Side-chain replacements in an antibody against a DUF4926 protein

The target is a bacterial DUF4926 domain-containing protein: MFKELDIAVLRRDVPEHDLKSGDIGAIVHCYDVGEMYEVEFVDAGGKTVALLTLGAADIRAMDGSEILHVRGLEKAAA

The starting antibody Fv, numbered sequentially along each chain, is: VH: QVQLVQSGAEVKKPGSSVKVSCKASGGIFSSYSISWVRQAPGQGLEWMGGILVSRGTTNYAQKFQGRVTITADESTSTAYMELSSLRSEDTAVYYCARADGPRGPLEFWGQGTLVTVSS VL: DIVMTQSPDSLAVSLGERATINCKSSQSVFDTSLNINFLAWYQQKPGQPPKLLIYWASKRASGVPDRFSGSGSGTDFTLTISSLQAEDVAVYYCQQTYSYVSTFGQGTKVEIK

This is the structural model for those sequences.
Amino acid sequence: MFKELDIAVLRRDVPEHDLKSGDIGAIVHCYDVGEMYEVEFVDAGGKTVALLTLGAADIRAMDGSEILHVRGLEKAAA
Amino acid sequence: QVQLVQSGAEVKKPGSSVKVSCKASGGIFSSYSISWVRQAPGQGLEWMGGILVSRGTTNYAQKFQGRVTITADESTSTAYMELSSLRSEDTAVYYCARADGPRGPLEFWGQGTLVTVSS
Amino acid sequence: DIVMTQSPDSLAVSLGERATINCKSSQSVFDTSLNINFLAWYQQKPGQPPKLLIYWASKRASGVPDRFSGSGSGTDFTLTISSLQAEDVAVYYCQQTYSYVSTFGQGTKVEIK
Repeated sequence: MFKELDIAVLRRDVPEHDLKSGDIGAIVHCYDVGEMYEVEFVDAGGKTVALLTLGAADIRAMDGSEILHVRGLEKAAA
Repeated sequence: QVQLVQSGAEVKKPGSSVKVSCKASGGIFSSYSISWVRQAPGQGLEWMGGILVSRGTTNYAQKFQGRVTITADESTSTAYMELSSLRSEDTAVYYCARADGPRGPLEFWGQGTLVTVSS
Repeated sequence: DIVMTQSPDSLAVSLGERATINCKSSQSVFDTSLNINFLAWYQQKPGQPPKLLIYWASKRASGVPDRFSGSGSGTDFTLTISSLQAEDVAVYYCQQTYSYVSTFGQGTKVEIK
């Protein structure tokens, strides 16, 4: 169960937004039914990569035993 | 108990702008989305746009892109819709409505604000 | 923007009879990951704001009588009033919220025959 401002880890790829399993986002809205969330993914410069509606099966909490690392994004083709 | 109270009716000239307010009570304002929906006399409902209050993220119907600006003021629990370059066909009742998030249904509605545009 | 088309435009039904309203979207409003049809139905009586009846295609909103039901999936949806009452005379609208840019159907007027 997530609450607003929690960190969520993506559990699947979302290729249309160049997102992969393991990418982290922030919970920006929790719907009151269905364990459904608006999750914002941002790059290191603070630019929104995607805002997605994701269910509890699509995300997980970060494990305290995990090391954070960066993943480079693909350049937009135009 | 949830209540959305809109500003009063307005009469405007073509080419001007109107800004309608929508004050929300009941619940935490930043936990919701506010949509604006208009209805011309004898016509159906037309979704104009909405705002996710916590992030200030807006989405607009293509028809209104460039003419409508939706904002929210968390300190007063008030959303605003500003429509510019008014024409006679913009005469309508303008509703605000509250949803649990941007893809949620519109569960609570304001009383509506009549905007009349006449030359 | 996703186009929502309702049929019929108007409908006359005898008291106690079934009323059926159809709504068709120009593309699917079913989210396969969430397993949700982002389709809502509203009732609007003259001089009043709309009232939410059904969300997610088939879930009744709080306080809505059980004679109202919704069905369908993907692009084809139906609102059914199983036994029309006098207070059900209204215009009914479908709405998709699948896209962050939402759209309504054109409306269906229901009258007593």

All structures and binding outcomes here are computed predictions, not laboratory measurements.

The first variant changes aspartate H:100 to asparagine (H: and L: mark the heavy and light chains; target residues carry no prefix). This CDR-H3 aspartate hydrogen-bonds to His29 and lies against Tyr31 and the like-charged Asp32. Predicted binding is essentially unchanged, so the starting design remains the baseline, the best so far, on which each variant is built. Asparagine gives up the His29 bond for one to the Asp32 side chain, which may offset any relief of repulsion.

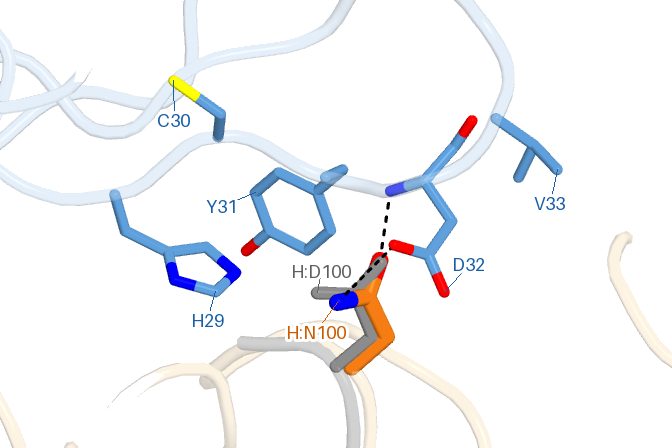
Aspartate H:100 to asparagine beside His29, Tyr31 and Asp32, with the old side chain gray, the new one orange and the target blue. Dashes in these pictures mark polar contacts in a single prediction; the discussion ignores those that don't recur across predictions.

In CDR-H2, leucine H:52, which rests on His29, changes to lysine. The prediction shows neither gain nor loss, and leucine stays. Lysine forms a salt bridge with Glu4 and a hydrogen bond to His29, but H:Ser54 loses its bond to the Val28 backbone. The cost of stripping water from the new charge may cancel its benefit.

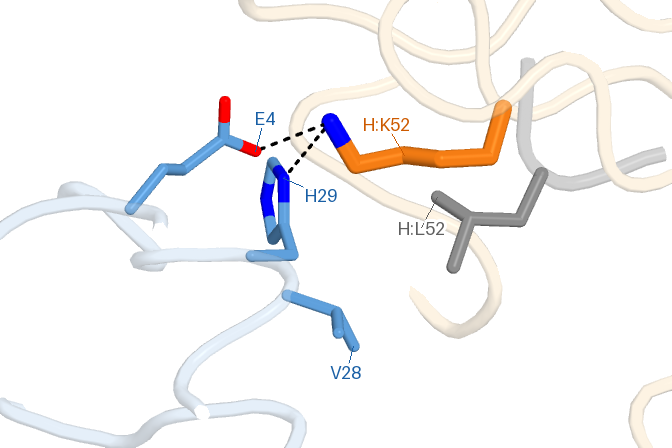
Leucine H:52 to lysine, with Glu4, Val28 and His29.

The next variant alters CDR-H3: aspartate H:100 to glutamate, glycine H:101 to proline, arginine H:103 to serine and glycine H:104 to alanine. The original stretch hydrogen-bonds to His29, Tyr31, Asp32 and Thr53, while H:Gly104 only grazes Tyr31. A large predicted loss rules the set out. The antibody cannot be placed reliably on the target. Losing the glycines may restrict the loop's shape, but no single replacement can be blamed.

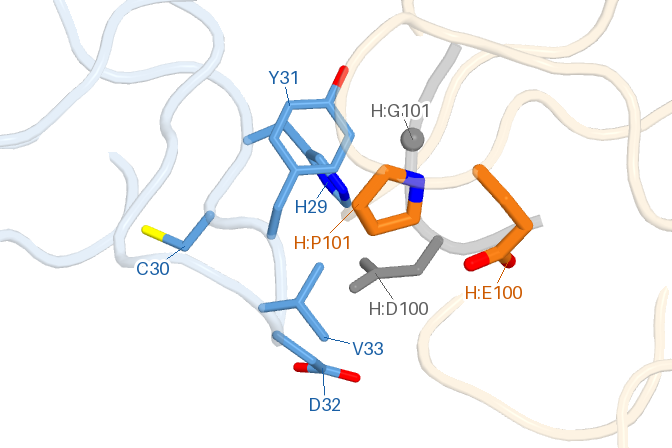
Aspartate H:100 to glutamate and glycine H:101 to proline, near His29, Tyr31 and Asp32.

Serine H:31 in CDR-H1, which just brushes His29, becomes asparagine. Modelled binding holds level, and the baseline stands. Asparagine is equally peripheral. Hydrogen bonds from other residues to Val28 and His29 disappear, suggesting that they are not decisive.

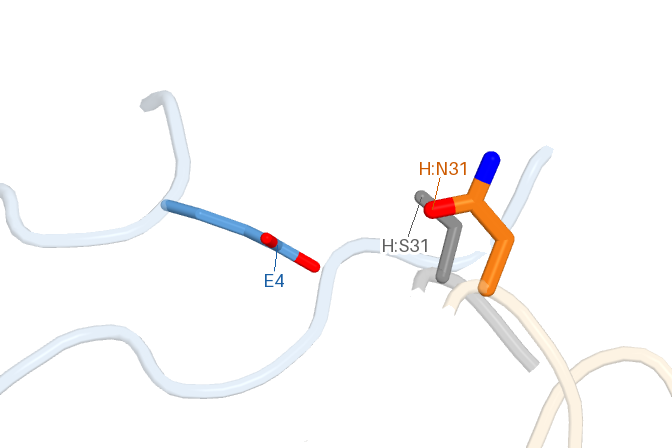
Serine H:31 to asparagine, with Glu4.

Threonine H:57, a CDR-H2 residue lying against Leu51, changes to phenylalanine. This brings a predicted gain, and the variant becomes the baseline. The ring reaches Val28 and Glu40 as well as Leu51, and L:Tyr100 also settles against Leu51. Fuller burial of the nonpolar surface here is the likely reason.

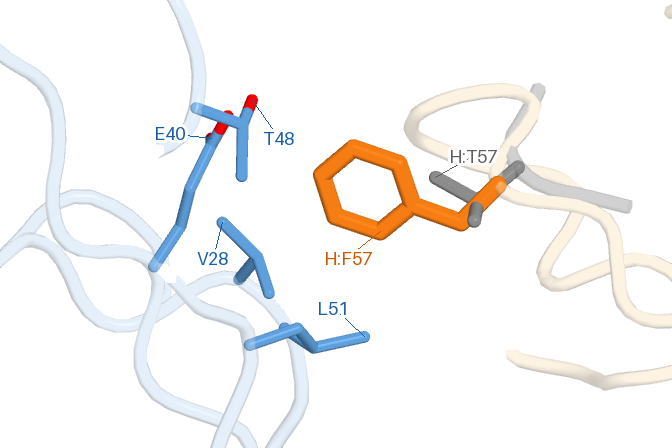
Threonine H:57 to phenylalanine, among Val28, Glu40, Thr48 and Leu51.

With H:Phe57 in place, leucine H:52, still against His29, changes to phenylalanine. The predicted effect is neutral, so leucine is retained. The ring adds contact with Val28, but H:Ser54 loses its bond there and H:Asp100 no longer sits snugly against Tyr31 and Asp32. These changes plausibly balance.

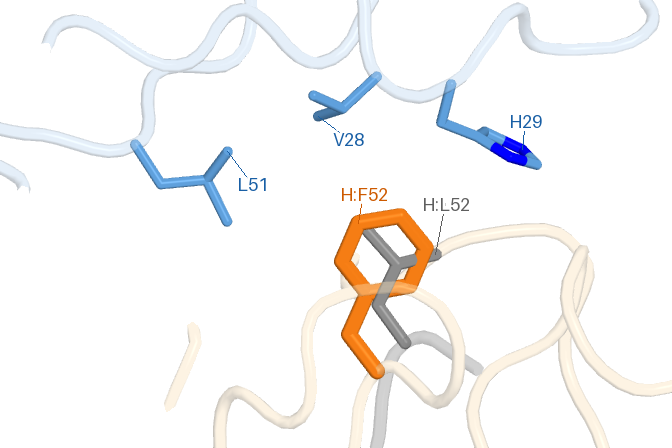
Leucine H:52 to phenylalanine, with Val28, His29 and Leu51.

In CDR-L3, tyrosine L:100 becomes phenylalanine. The tyrosine leans on Glu38 and Leu51 and hydrogen-bonds to Glu38, Thr53 and the Leu51 backbone. Predicted binding scarcely moves, and tyrosine stays. Phenylalanine preserves the packing without the hydrogen bonds, so the ring appears to matter more than the hydroxyl.

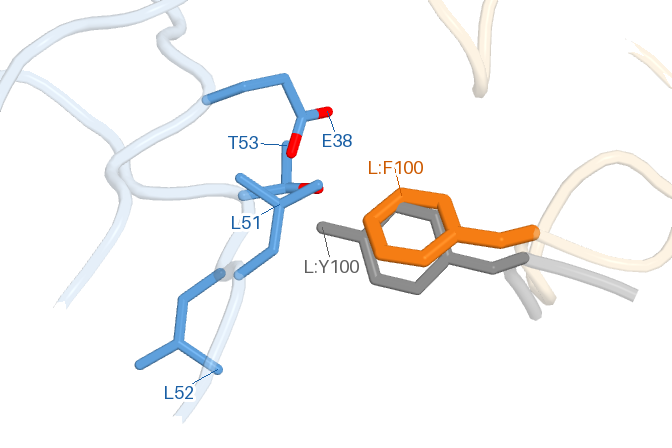
Tyrosine L:100 to phenylalanine, beside Glu38, Leu51 and Thr53.

Proline H:102, which sits against Glu38 from within CDR-H3, changes to leucine. The result is a predicted loss, and proline is kept. The backbone at this position now bonds to Tyr31, but the Glu38 contact goes, as does that between H:Arg55 and Val28. Proline's compact, rigid ring probably helps the loop fit the target's strands.

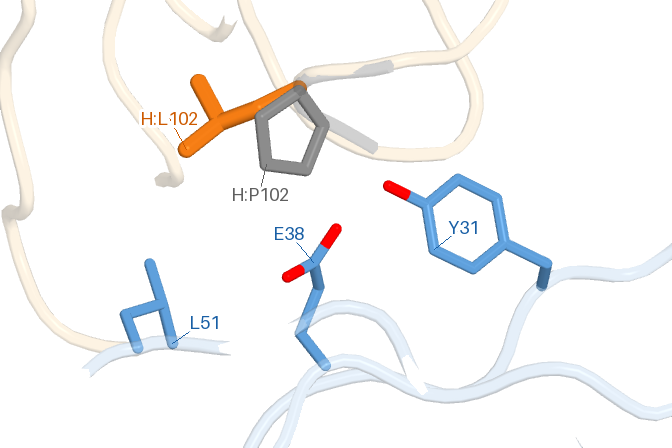
Proline H:102 to leucine, with Tyr31, Glu38 and Leu51.

Another variant takes aspartate H:100, bonded to His29 and close to Tyr31 and Asp32, to lysine. The predicted loss is large, and the replacement is dropped. Despite its opposite charge, lysine forms no salt bridge with Asp32 and only skims His29. The antibody shifts, rearranging the CDR-H2 contacts. A short hydrogen-bonding side chain seems to count for more here than complementary charge.

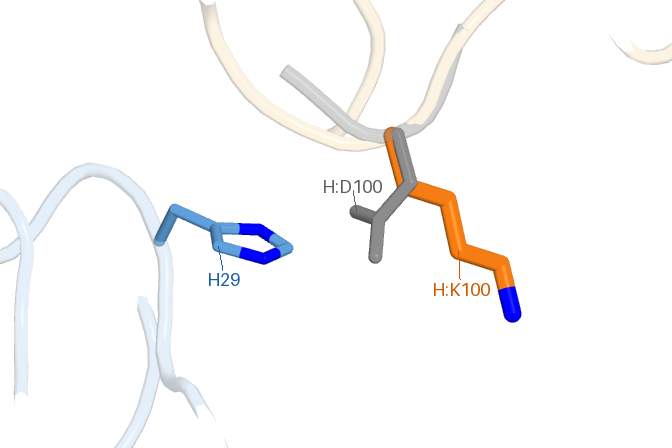
Aspartate H:100 to lysine near His29, with the earlier binder overlaid on the variant's pose.

Next come leucine H:52 to phenylalanine, aspartate H:100 to asparagine, arginine H:103 to lysine and, in CDR-L1, leucine L:34 to isoleucine. In the baseline, H:Leu52 touches His29; H:Asp100 meets His29, Tyr31 and Asp32; H:Arg103 bonds to Tyr31 and Thr53; and L:Leu34 lies on Met36 and Thr53. Together the replacements yield a predicted gain, and all enter the baseline.

H:Phe52 now covers Val28 and His29, while H:Asn100 bonds to both His29 and Asp32 without charge repulsion. H:Lys103 keeps arginine's bonds and adds packing against Tyr31, and L:Ile34 also reaches Leu54. Elsewhere, H:Ser54 releases Val28 and H:Phe57 leaves Glu40. The replacements at H:52 and H:100 are each neutral alone, so the gain may come from the others or from the combination.

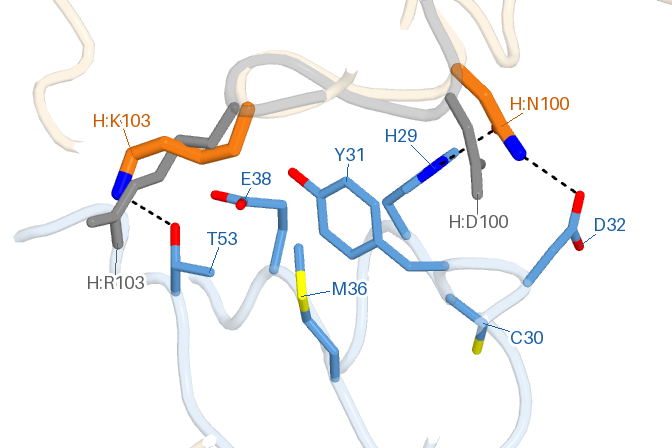
Aspartate H:100 to asparagine and arginine H:103 to lysine, with His29, Tyr31, Asp32 and Thr53.

From this baseline, a variant combines serine H:31 to tyrosine, phenylalanine H:52 to tyrosine, asparagine H:100 to threonine and tyrosine L:100 to lysine. The outgoing heavy-chain residues cluster around Val28, His29 and Asp32, and L:Tyr100 contacts Glu38, Leu51 and Thr53. The variant suffers a large predicted loss and is discarded. No dependable arrangement of the complex emerges, so contacts cannot explain it. Exchanging the L:100 ring for a charge is one possible cause, and crowding near His29 is another.

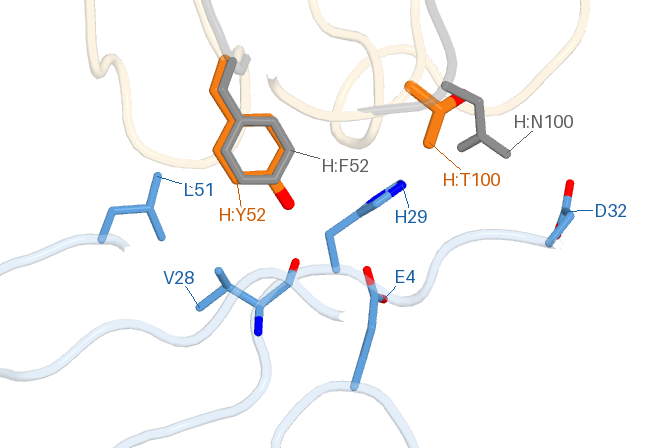
Phenylalanine H:52 to tyrosine and asparagine H:100 to threonine, overlaid on the baseline pose near Val28, His29 and Asp32.

Serine H:31, still at the fringe of His29, changes to lysine. Computed binding is much the same, and serine remains. Lysine makes only glancing contact with Glu4 and His29, probably too little to matter.

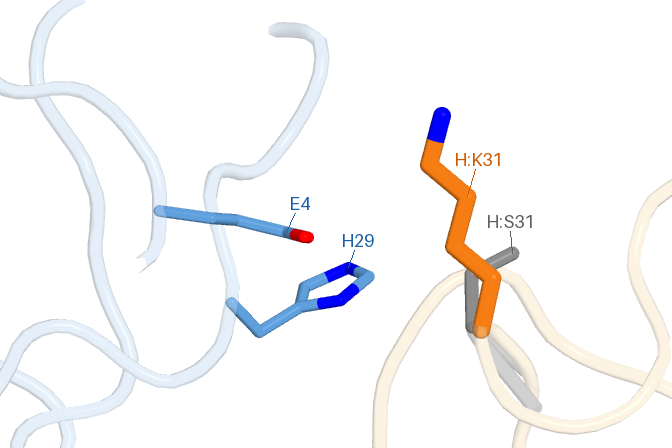
Serine H:31 to lysine, with Glu4 and His29.

Also in CDR-H1, isoleucine H:28, which has no consistent contact with the target, becomes threonine. No appreciable change is predicted, and the baseline holds. Threonine likewise stays clear of the target, which presumably explains the result.

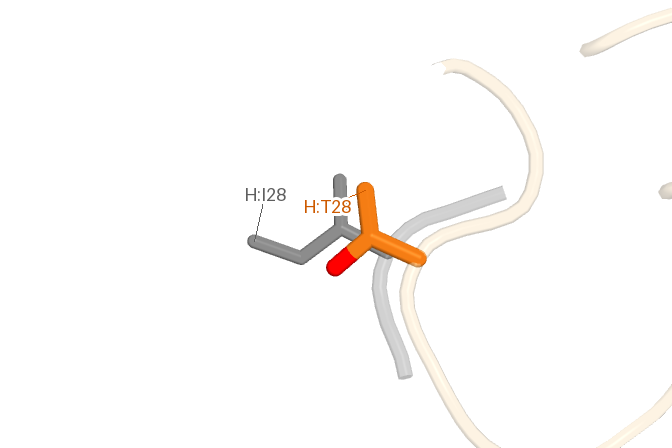
Isoleucine H:28 to threonine, with no target residue near enough to draw.

A further variant joins valine H:53 to isoleucine and proline H:102 to isoleucine with two reversions, lysine H:103 to arginine and isoleucine L:34 to leucine. H:Val53 in CDR-H2 has no lasting target contact, whereas H:Pro102 touches Glu38, H:Lys103 meets Tyr31 and Thr53, and L:Ile34 covers Met36, Thr53 and Leu54. A large predicted loss follows, and none is adopted. H:Ile102 presses against Glu38 and Leu51, while L:Tyr100 loses its hold on Glu38. Arginine gives up the packing against Tyr31, and leucine keeps the same partners. The bulkier H:102 may displace the tyrosine, though its effect cannot be separated from the rest.

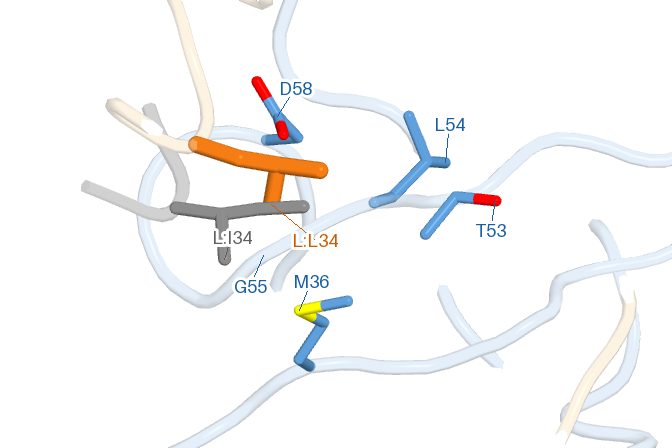
Isoleucine L:34 to leucine, with Met36, Thr53 and Leu54.

Another combination is phenylalanine H:57 to isoleucine, glycine H:104 to glutamate, serine L:33 to threonine and isoleucine L:34 to proline. Beforehand, H:Phe57 rests on Leu51, H:Gly104 grazes Tyr31, L:Ser33 bonds to Asp58, and L:Ile34 spans Met36, Thr53 and Leu54. The prediction is a large loss, leaving the baseline intact. H:Ile57 still touches Leu51. Glutamate lies against Tyr31 and bonds to His29, which loses contact with H:Phe52 and H:Asn100. In CDR-L1, threonine touches Gly55 instead of bonding to Asp58, and proline retains only Met36. Disruption at either site could contribute, as could losing the H:57 ring.

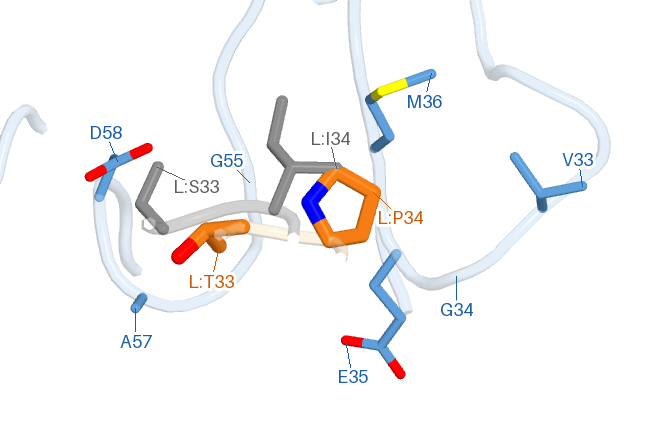
Isoleucine L:34 to proline and serine L:33 to threonine, near Met36, Gly55 and Asp58.

The best design overall therefore carries H:Phe52, H:Phe57, H:Asn100, H:Lys103 and L:Ile34. It shows a large predicted gain over the start, although its interface is modelled with only moderate confidence.

Its sequence is: VH: QVQLVQSGAEVKKPGSSVKVSCKASGGIFSSYSISWVRQAPGQGLEWMGGIFVSRGFTNYAQKFQGRVTITADESTSTAYMELSSLRSEDTAVYYCARANGPKGPLEFWGQGTLVTVSS VL: DIVMTQSPDSLAVSLGERATINCKSSQSVFDTSININFLAWYQQKPGQPPKLLIYWASKRASGVPDRFSGSGSGTDFTLTISSLQAEDVAVYYCQQTYSYVSTFGQGTKVEIK

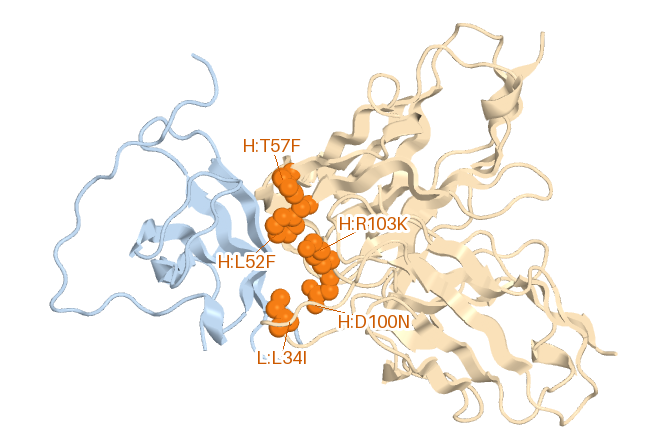
The final complex, with the target pale blue, the antibody pale orange and the side chains that differ from the start as orange spheres.

Against this target, the predictions favor nonpolar cover for the strands at Val28, Met36, Leu51 and Leu54. Phenylalanine at H:57 has the clearest support, as the only replacement to give a predicted gain alone. An aromatic ring suits L:100, with or without its hydroxyl, and isoleucine suits L:34 as part of the best combination. H:52 is more tolerant, accepting leucine, lysine or phenylalanine.

Around this packing, the predictions favor a short polar residue at H:100 (asparagine or aspartate) facing His29 and Asp32, proline at H:102 against Glu38, and a long basic residue at H:103 reaching Thr53. The H:Arg55 salt bridge to Glu40, the L:Ser33 bond to Asp58, and the packing of L:Phe38 and L:Trp56 against Met36 and Val33 persist, though none is tested alone. Single replacements at H:28 and H:31 offer little. The choices to avoid are lysine at H:100 and larger aliphatic residues at H:102. Less certainly, since they appear only in combinations, the predictions also disfavor replacing the CDR-H3 glycines, placing a charge at L:100 or putting proline at L:34.